# Substitutions in a minibinder against a Saliceae cupin domain protein

The target is the (S)-ureidoglycine aminohydrolase cupin domain-containing protein from Saliceae.

Target sequence: MASMIISPTFSINRSSRDCKILKNTIRQCQGIKAMHIEKPLEELYNIRVERKVSRDKLAELGVSKWSVWKTDKCKLPWDWQVDQLVYIEEGEVRVVPEGSKKYMRFVAGDLVRYPKWFEADLFFNAPYQERYSFRAYGDDS

Starting binder sequence: NEEEEQRALTQALYRLAEAEKPVVVAIYMAGPPEVAAEYMRLLRIVYRSRSLAEFRRKKREVEAFLRANGYEIAPQ

A model of the two together, with the target as the first chain:
């Protein structure tokens, strides 16, 4: 039986990689603090976060075999069609859920699970590096 | 073999998600933003495929969209 192979590689002809527009947006978000908070955004959006994850936990999960992704400072809208586990190795991300003016902040050492159907703007500071693994809907390890 | 097809479809969706991340990022960096938005919309349709035939057909439509907008799809 022949395997279906999907090419993961794209060649992009455009040259610009500049994300400087995000700078003003990030500063404005950083200056906003809610004085009246009923629930953390993580609870509202079902984002699971484990802080300062130990080496033993990372080995148990097999994080060293996960895909690696790096970026400079930029903004990316994202729409999860499957669950994703992310371990942040360097830097930080600010996550602004769709329709919200508030953000969640995740940093190096955090293990984050983004649920299927979550939509957000992601704001990365340089340098940023993560390891990630996608999971089936409803799969909770 | 309905079960076999559904397992193969699930695996195809996982492989697409793994491959998709760097591609989505590259398209957003290249701009324009309306092209990136349409790419994401087309991908959502692929993720909702109910058969391998539908998945392959919709994936070919996404690839055609990319080529029409000046992107190359290189084999690995």
């Amino acid at each position: 039986m022949a395997s279906m192979i999907i090419s993961p590689t794209f060649s992009i002809n455009r040259s610009s990689r500049d994300c400087k527009i995000l700078k003003n947006t990030i500063r404005q978000c950083q200056g906003i603090k809610a004085m009246h908070i009923e629930k953390p955004l993580e609870e509202l959006y079902n984002i699971r976060v484990e802080r300062k994850v130990s080496r033993d936990k990372l080995a148990e999960l097999g994080v060293s075999k996960w895909s690696v992704w790096k970026t400079d400072k930029c903004k990316l809208p994202w729409d999860w069609q499957v669950d994703q586990l992310v371990y942040i190795e360097e830097g930080e991300v600010r996550v602004v859920p769709e329709g919200s003016k508030k953000y969640m902040r995740f940093v190096a050492g955090d293990l984050v699970r983004y649920p299927k159907w979550f939509e957000a703007d992601l704001f990365f500071n340089a340098p940023y590096q993560e390891r990630y693994s996608f999971r089936a809907y409803g799969d909770d390890s | 073999n309905e079960e076999e097809e559904q397992r193969a479809l699930t695996q195809a969706l996982y492989r697409l998600a793994e491959a998709e991340k760097p591609v989505v990022v590259a398209i957003y960096m290249a701009g324009p933003p309306e092209v990136a938005a349409e790419y994401m919309r087309l991908l959502r349709i692929v993720y909702r495929s109910r058969s391998l035939a539908e998945f392959r057909r919709k994936k070919r439509e996404v690839e055609a969209f990319l080529r029409a907008n000046g992107y190359e799809i290189a084999p690995q």

All structures and binding outcomes described here are computed predictions, and none comes from an experiment.

## Round 1: Y71F

Y71F leaves predicted affinity essentially unchanged, so the starting design remains the parent. Neither ring makes lasting contact with the target from this binder loop. The binder shifts and its Y14 loses a hydrogen bond to the backbone of target A136, at no evident cost.

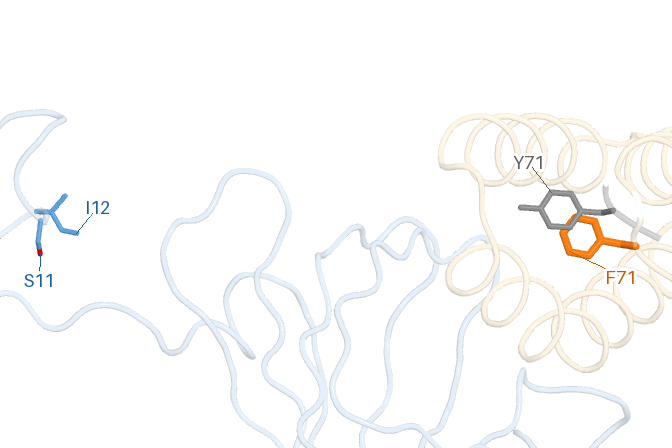
Y71F, with the old side chain in gray, the new one in orange and target S11 and I12 in blue. In every panel, a dashed line is a polar contact in that particular model; the discussion ignores those that don't recur across predictions.

## Round 2: K21H

K21H is predicted to stabilize the complex greatly, and the variant becomes the parent. In helix 1, the lysine lies against target W69, W78 and Y132 and forms a salt bridge with E130. Histidine gives up that bridge but keeps the aromatic neighbors, adds target F134 and hydrogen-bonds to Y132. The pose adjusts, bringing binder Y47 against target V82. A compact, largely neutral side chain probably suits this aromatic patch better than a long, charged one.

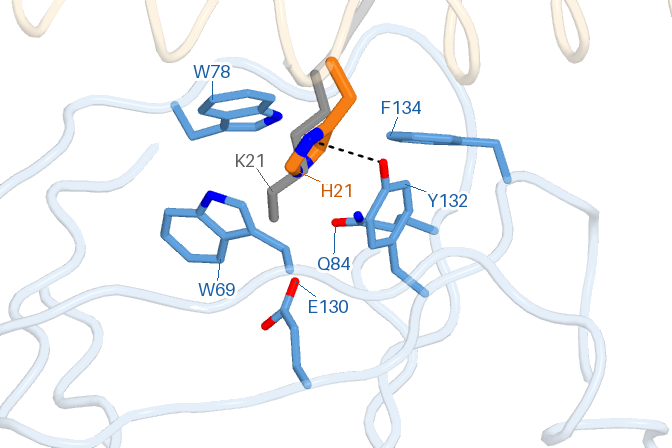
K21H among target W69, W78, E130, Y132 and F134, with the old binder superposed on the new pose.

## Round 3: Y14F, A17M and V25Q

With Y14F, A17M and V25Q, predicted affinity is far lower, and the parent is kept. No reliable binding mode emerges, so only the former contacts of these helix 1 positions are known. Y14 touches target V82, F134 and R135 and hydrogen-bonds to the A136 backbone, A17 meets target F134, and V25 rests on target W69 and W78. This round cannot apportion the loss.

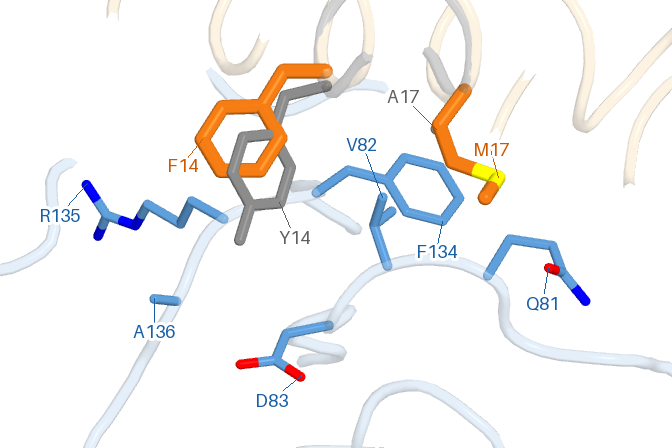
Y14F and A17M overlaid on the parent's pose, near target V82, F134, R135 and A136.

## Round 4: A17M, E18D and A30D

Together, A17M, E18D and A30D are predicted to destabilize the complex severely and are not retained. The variant cannot be placed with confidence. In the parent, A17 and E18 both lie against target F134, and E18 hydrogen-bonds to its backbone and to target S67, while A30 has no regular partner. Added bulk at 17 or shorter reach at 18 could be responsible, but neither is isolated.

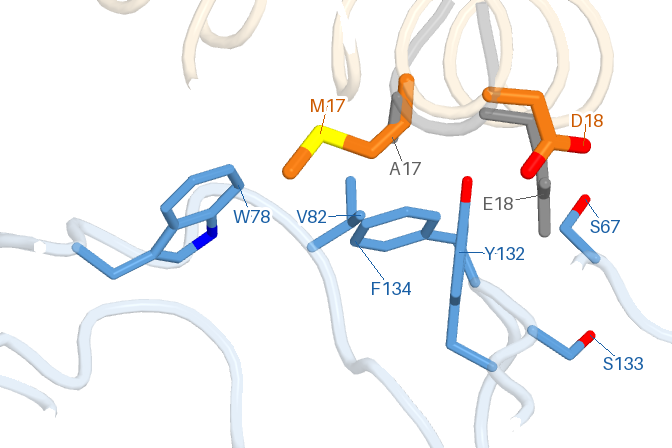
E18D and A17M overlaid on the parent's pose, near target S67, Y132 and F134.

## Round 5: A17V

A17V alone gives far lower predicted affinity, and alanine stays. Its methyl group sits against target F134, whereas the valine variant has no dependable bound arrangement. The likely explanation is that helix 1 approaches the target too closely here to accept a branched side chain. Crowding could also contribute to the results with A17M.

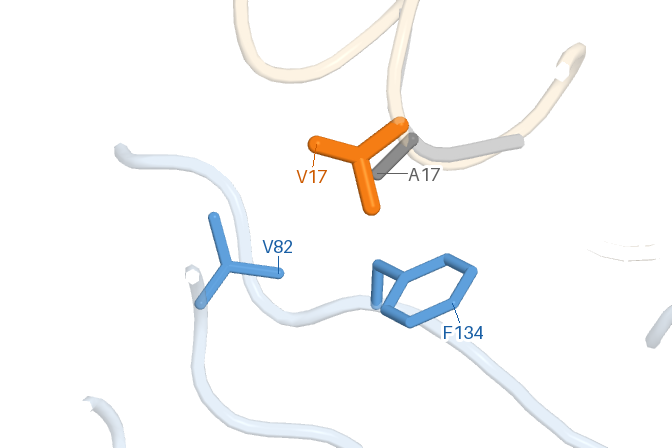
A17V beside target V82 and F134.

## Round 6: Y14G, V25K and M29R

Predicted affinity is much lower with Y14G, V25K and M29R, so the parent stands. The modelled complex is too uncertain to supply new contacts. Glycine removes the ring that covers target V82, F134 and R135. The other substitutions put charges where V25 meets target W69 and W78 and where M29 meets target C74 and L76. Any of these could disrupt the nonpolar face of helix 1.

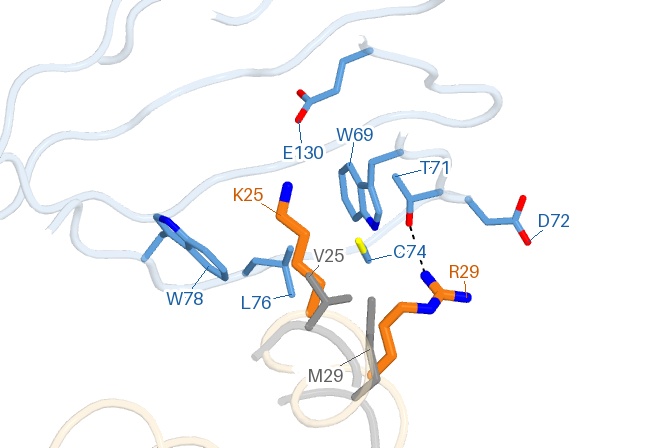
V25K and M29R with target W69, C74, L76 and W78.

## Round 7: E18G

E18G is predicted to destabilize the complex and is set aside. The glutamate's hydrogen bonds to target S67 and the F134 backbone disappear, and in the altered pose glycine only grazes target Y132 and F134. The lost contacts probably explain the decline, perhaps along with glycine's poor helix propensity.

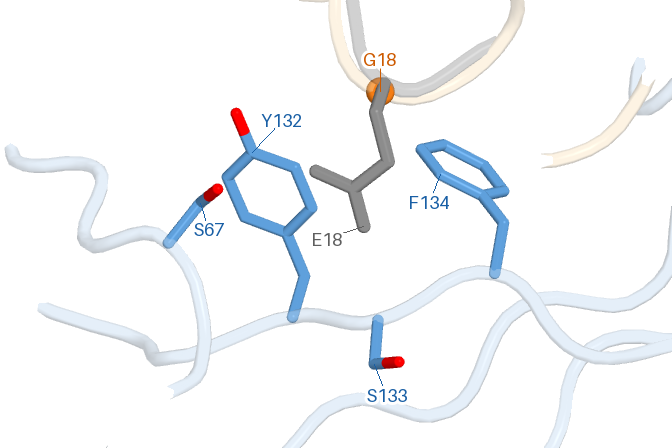
E18G opposite target S67, Y132, S133 and F134.

## Round 8: V25Q

On its own, V25Q makes predicted affinity far lower, and valine is retained. Valine rests on target W69 and W78. Glutamine leaves W78, touches target L76 and hydrogen-bonds to W69 and T71, while the binder moves and its H21 loses the bond to target Y132. New polar contacts apparently cannot replace a nonpolar fit against the tryptophans. This substitution could suffice to explain round 3.

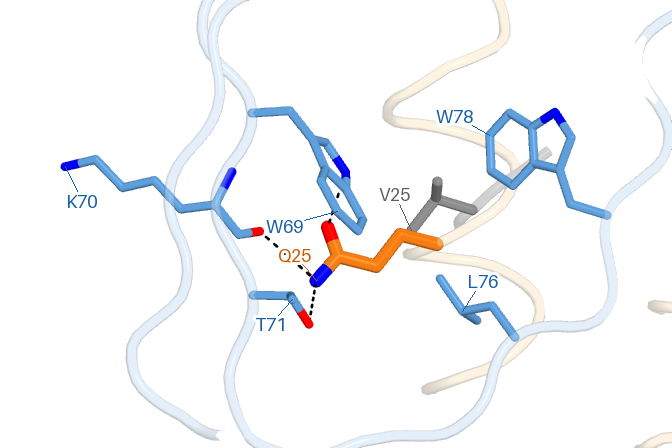
V25Q with target W69, T71, L76 and W78.

## Round 9: P33L

Predicted affinity is lower with P33L, which is not carried forward. The proline, in helix 2, has no persistent target contact, and leucine merely brushes target R17 in a shifted pose. The contacts do not explain the loss, although proline may help set the binder's local shape.

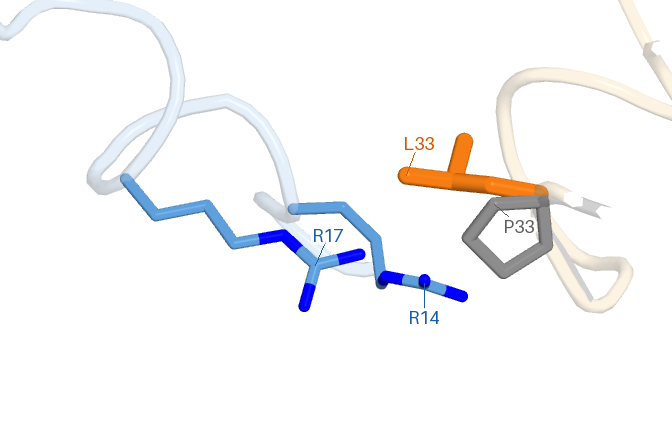
P33L near target R14 and R17, with the old binder superposed on the new pose.

## Round 10: P32S, P33E and Y47F

Combining P32S, P33E and Y47F is predicted to destabilize the complex strongly, and the parent is unchanged. Positions 32 and 33, where a loop enters helix 2, stay off the interface, and F47 touches target Q81 and V82 as tyrosine does. The binder shifts, but these contacts offer no clear cause. Replacing both prolines might loosen the turn between the helices.

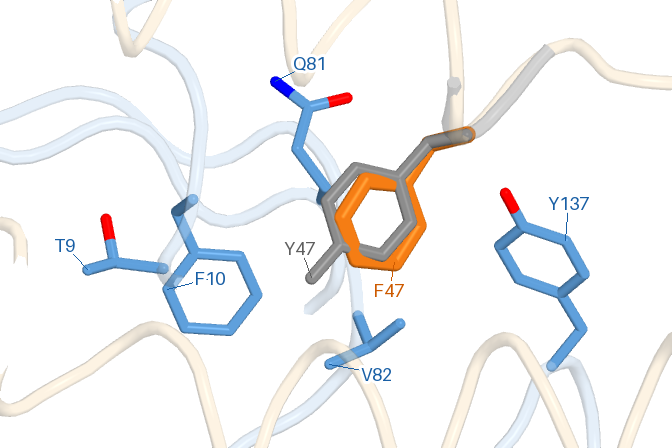
Y47F near target Q81 and V82, with the old binder superposed on the new pose.

## Round 11: Y14E, H21V and Y47D

Y14E, H21V and Y47D yield far lower predicted affinity and are dropped. No trustworthy pose is obtained. Each substitution removes a ring from the interface: Y14 from target V82, F134 and R135, H21 from the target's aromatic patch, and Y47 from target Q81 and V82. Carboxylates near the nonpolar V82 may be costly, though the individual effects are unresolved.

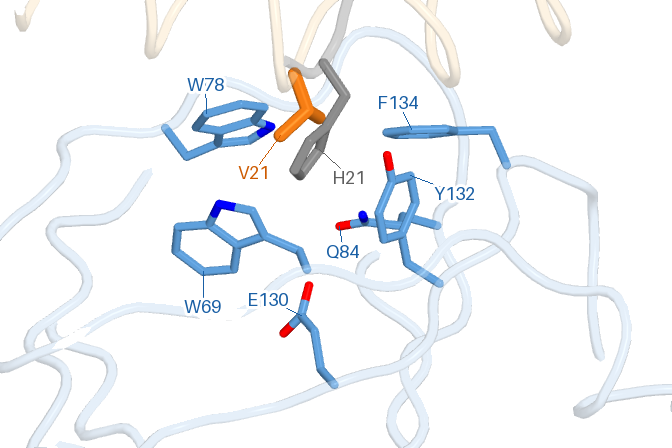
H21V overlaid on the parent's pose, among target W69, W78, Y132 and F134.

## Round 12: E18N

With E18N, predicted affinity is lower, so glutamate remains. In a shifted pose, asparagine still lies against target F134 and bonds to its backbone, but the hydrogen bond to target S67 is gone. Glycine loses that bond too, suggesting that glutamate is favored because it can span both partners.

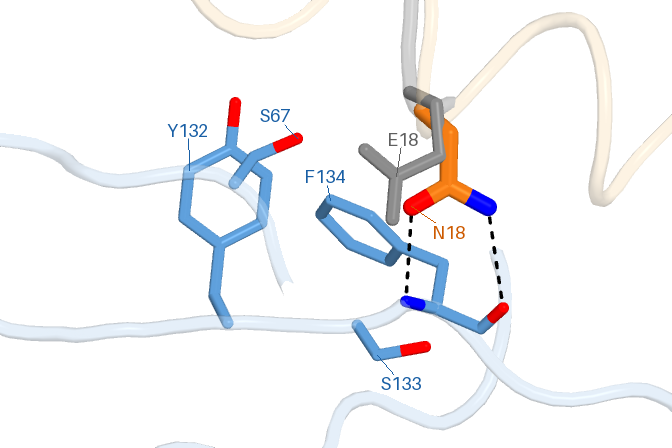
E18N opposite target S67, Y132, S133 and F134.

## Round 13: L13M, Y14L and I27V

With L13M, Y14L and I27V, predicted affinity is far higher, and all three helix 1 substitutions enter the parent. L14 lies against target F134, R135 and A136, without the tyrosine's hydrogen bond to the A136 backbone. Position 13 only skims target V82 before and after, and position 27 stays off the interface.

As the binder resettles, its A17 reaches target V82 and its R44 forms a salt bridge with target E119. Position 14 is the most directly engaged of the three, but no variant separates their contributions.

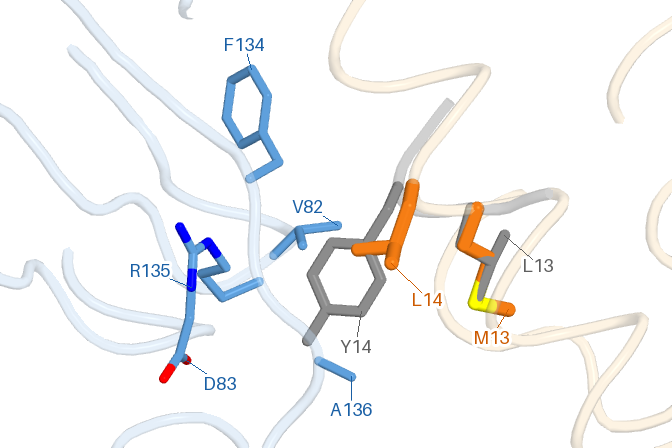
Y14L and L13M with target V82, F134, R135 and A136.

## Round 14: L43R

L43R is predicted to stabilize the complex and is carried forward. From helix 2, leucine scarcely reaches target Q81. Arginine lies along Q81, forms a salt bridge with target D79 and hydrogen-bonds to its backbone. Binder Y28 also gains contact with target W78 and D79, including a hydrogen bond to the latter. In exchange, binder R44 loses its bridge to D79 and binder M29 leaves target C74. A long cationic side chain appears to suit this polar, acidic part of the site.

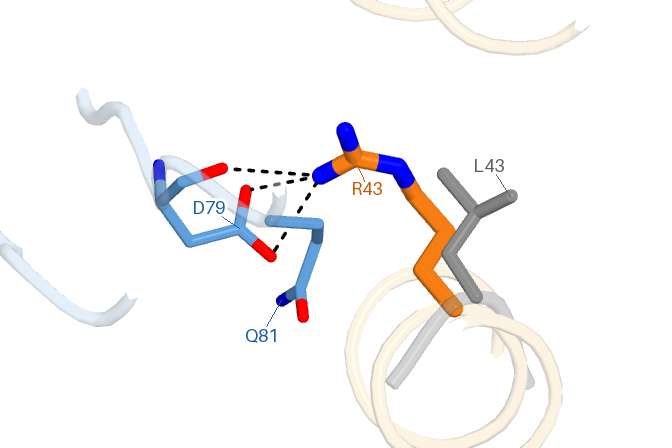
L43R beside target D79 and Q81.

## Round 15: V25L, R43T and R44H

V25L, R43T and R44H together make predicted affinity much lower, and the parent is kept. L25 still meets target W69 and W78, but T43 loses the arginine's bonds to target D79. H44 trades the salt bridge with target E119 for hydrogen bonds to D79 and Q81.

The pose changes, and despite small gains elsewhere, binder H21 loses target W69 and its bond to Y132, while binder Y28 leaves target P77. Either the missing charges or displacement by the larger leucine could be at fault.

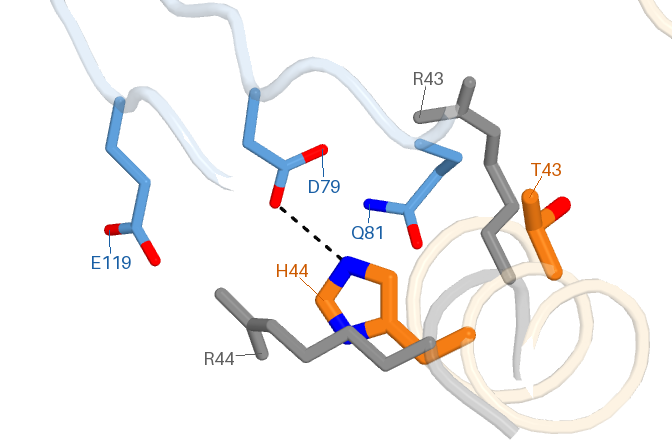
R44H and R43T with target D79, Q81 and E119.

## Round 16: H21A

H21A has little effect on predicted affinity, and the parent keeps histidine. Alanine still touches target Y132 and F134 but loses W69, W78 and the Y132 hydrogen bond. Binder T10 and R43 also part from target A136 and Q81, respectively. The histidine's extra contacts thus seem dispensable in this background, and the gain in round 2 may owe more to removing lysine.

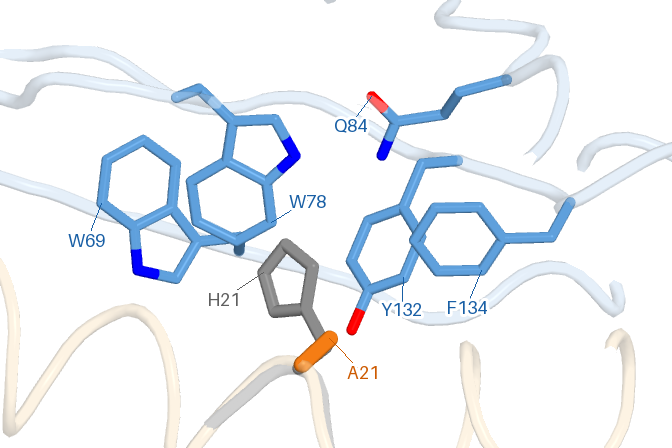
H21A among target W69, W78, Y132 and F134.

## Round 17: Y28H

Y28H is predicted neither to stabilize nor to destabilize the complex appreciably, and it is not adopted. From helix 1, tyrosine covers target P77, W78 and D79 and hydrogen-bonds to D79. Histidine contacts only P77, bonding to its backbone. Binder H21 loses its bond to target Y132, but V25 and M29 gain target L76 and C74, and binder R44 replaces R43 in the D79 salt bridge. These exchanges plausibly cancel.

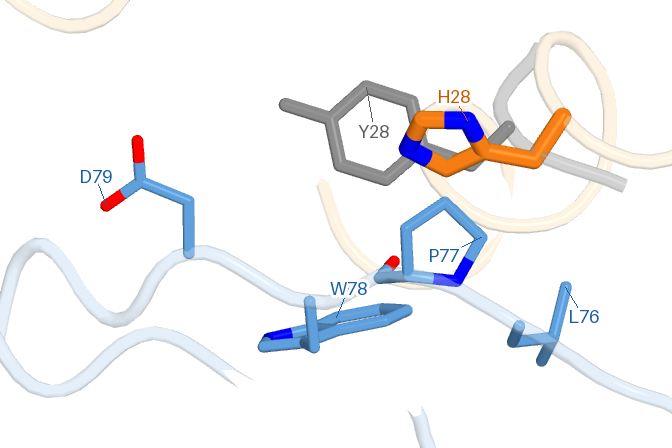
Y28H alongside target L76, P77, W78 and D79.

## Round 18: V24K, M40R and Y47F

Predicted affinity is about the same with V24K, M40R and Y47F, so the parent stands. K24 keeps the valine's contact with target W78 and adds a salt bridge and a backbone hydrogen bond at D79. R40 touches D79 as methionine does and pairs with both target D79 and E119. However, F47 loses target W117, binder H21 loses target F134, and binder R43 loses target Q81 and its D79 backbone bond. The added cations may compete for acids that are already engaged.

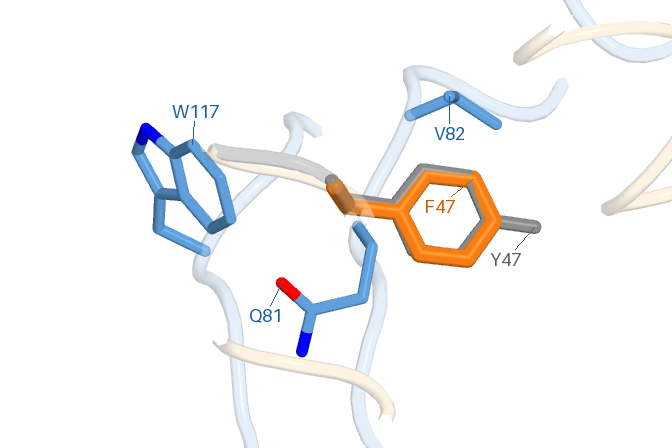
Y47F with target Q81, V82 and W117.

## Round 19: L14E, E18R and Y47L

L14E, E18R and Y47L are predicted to destabilize the complex greatly and are not kept. The variant has no well-defined placement. It puts a charge where L14 meets target V82 and F134, reverses the charge facing target S67, and removes the ring that lies on target Q81, V82 and W117. Each could contribute.

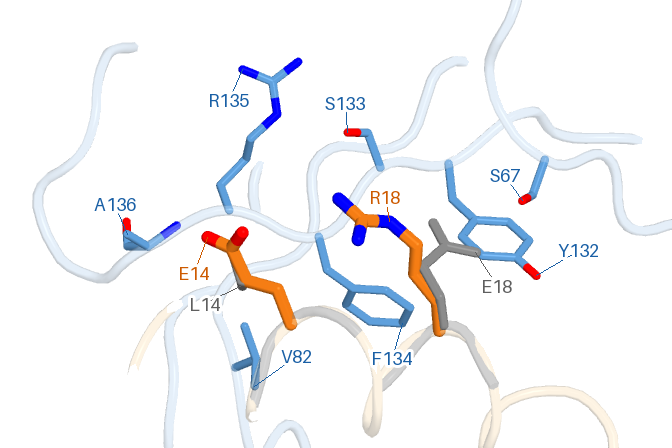
L14E and E18R overlaid on the parent's pose, near target S67, V82, F134 and R135.

## The final design and what the predictions favor

The best design is the round 14 variant, carrying L13M, Y14L, K21H, I27V and L43R. Its predicted affinity is far higher than that of the starting design, and its interface is modelled with confidence.

Final binder sequence: NEEEEQRALTQAMLRLAEAEHPVVVAVYMAGPPEVAAEYMRLRRIVYRSRSLAEFRRKKREVEAFLRANGYEIAPQ

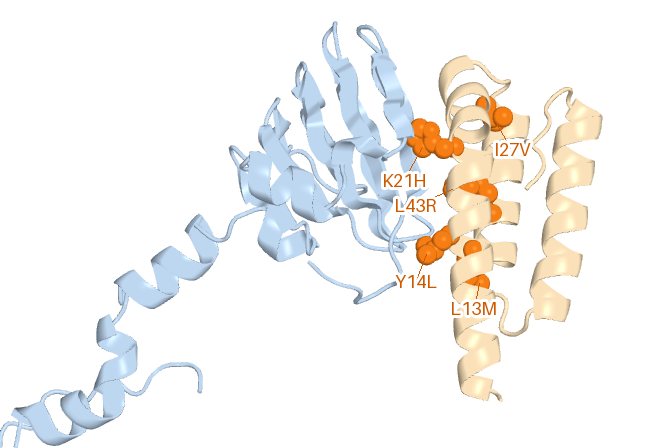
The final complex, with the target in pale blue, the binder in pale orange and side chains that differ from the start as orange spheres.

The predictions favor a mostly nonpolar helix 1 face against target W69, W78, Y132 and F134. On the binder, this means leucine at 14, a small alanine at 17, histidine or alanine rather than lysine at 21, and valine at 25. Glutamate is preferred at 18, where it reaches target S67, while position 28 accepts tyrosine or histidine against target P77.

On helix 2, the predictions favor positive charge facing the target's acids, with binder R43 at target D79 and binder R44 at target E119. Further cations nearby show no net benefit in the combination tried. Every well-ranked variant also keeps an aromatic ring at 47, beside target Q81 and V82.

Single substitutions argue against branching at 17, shortening at 18, a polar side chain at 25 and replacing the proline at 33. Combined substitutions suggest, less firmly, avoiding acidic residues at 14 and 47 and the joint loss of the arginines at 43 and 44.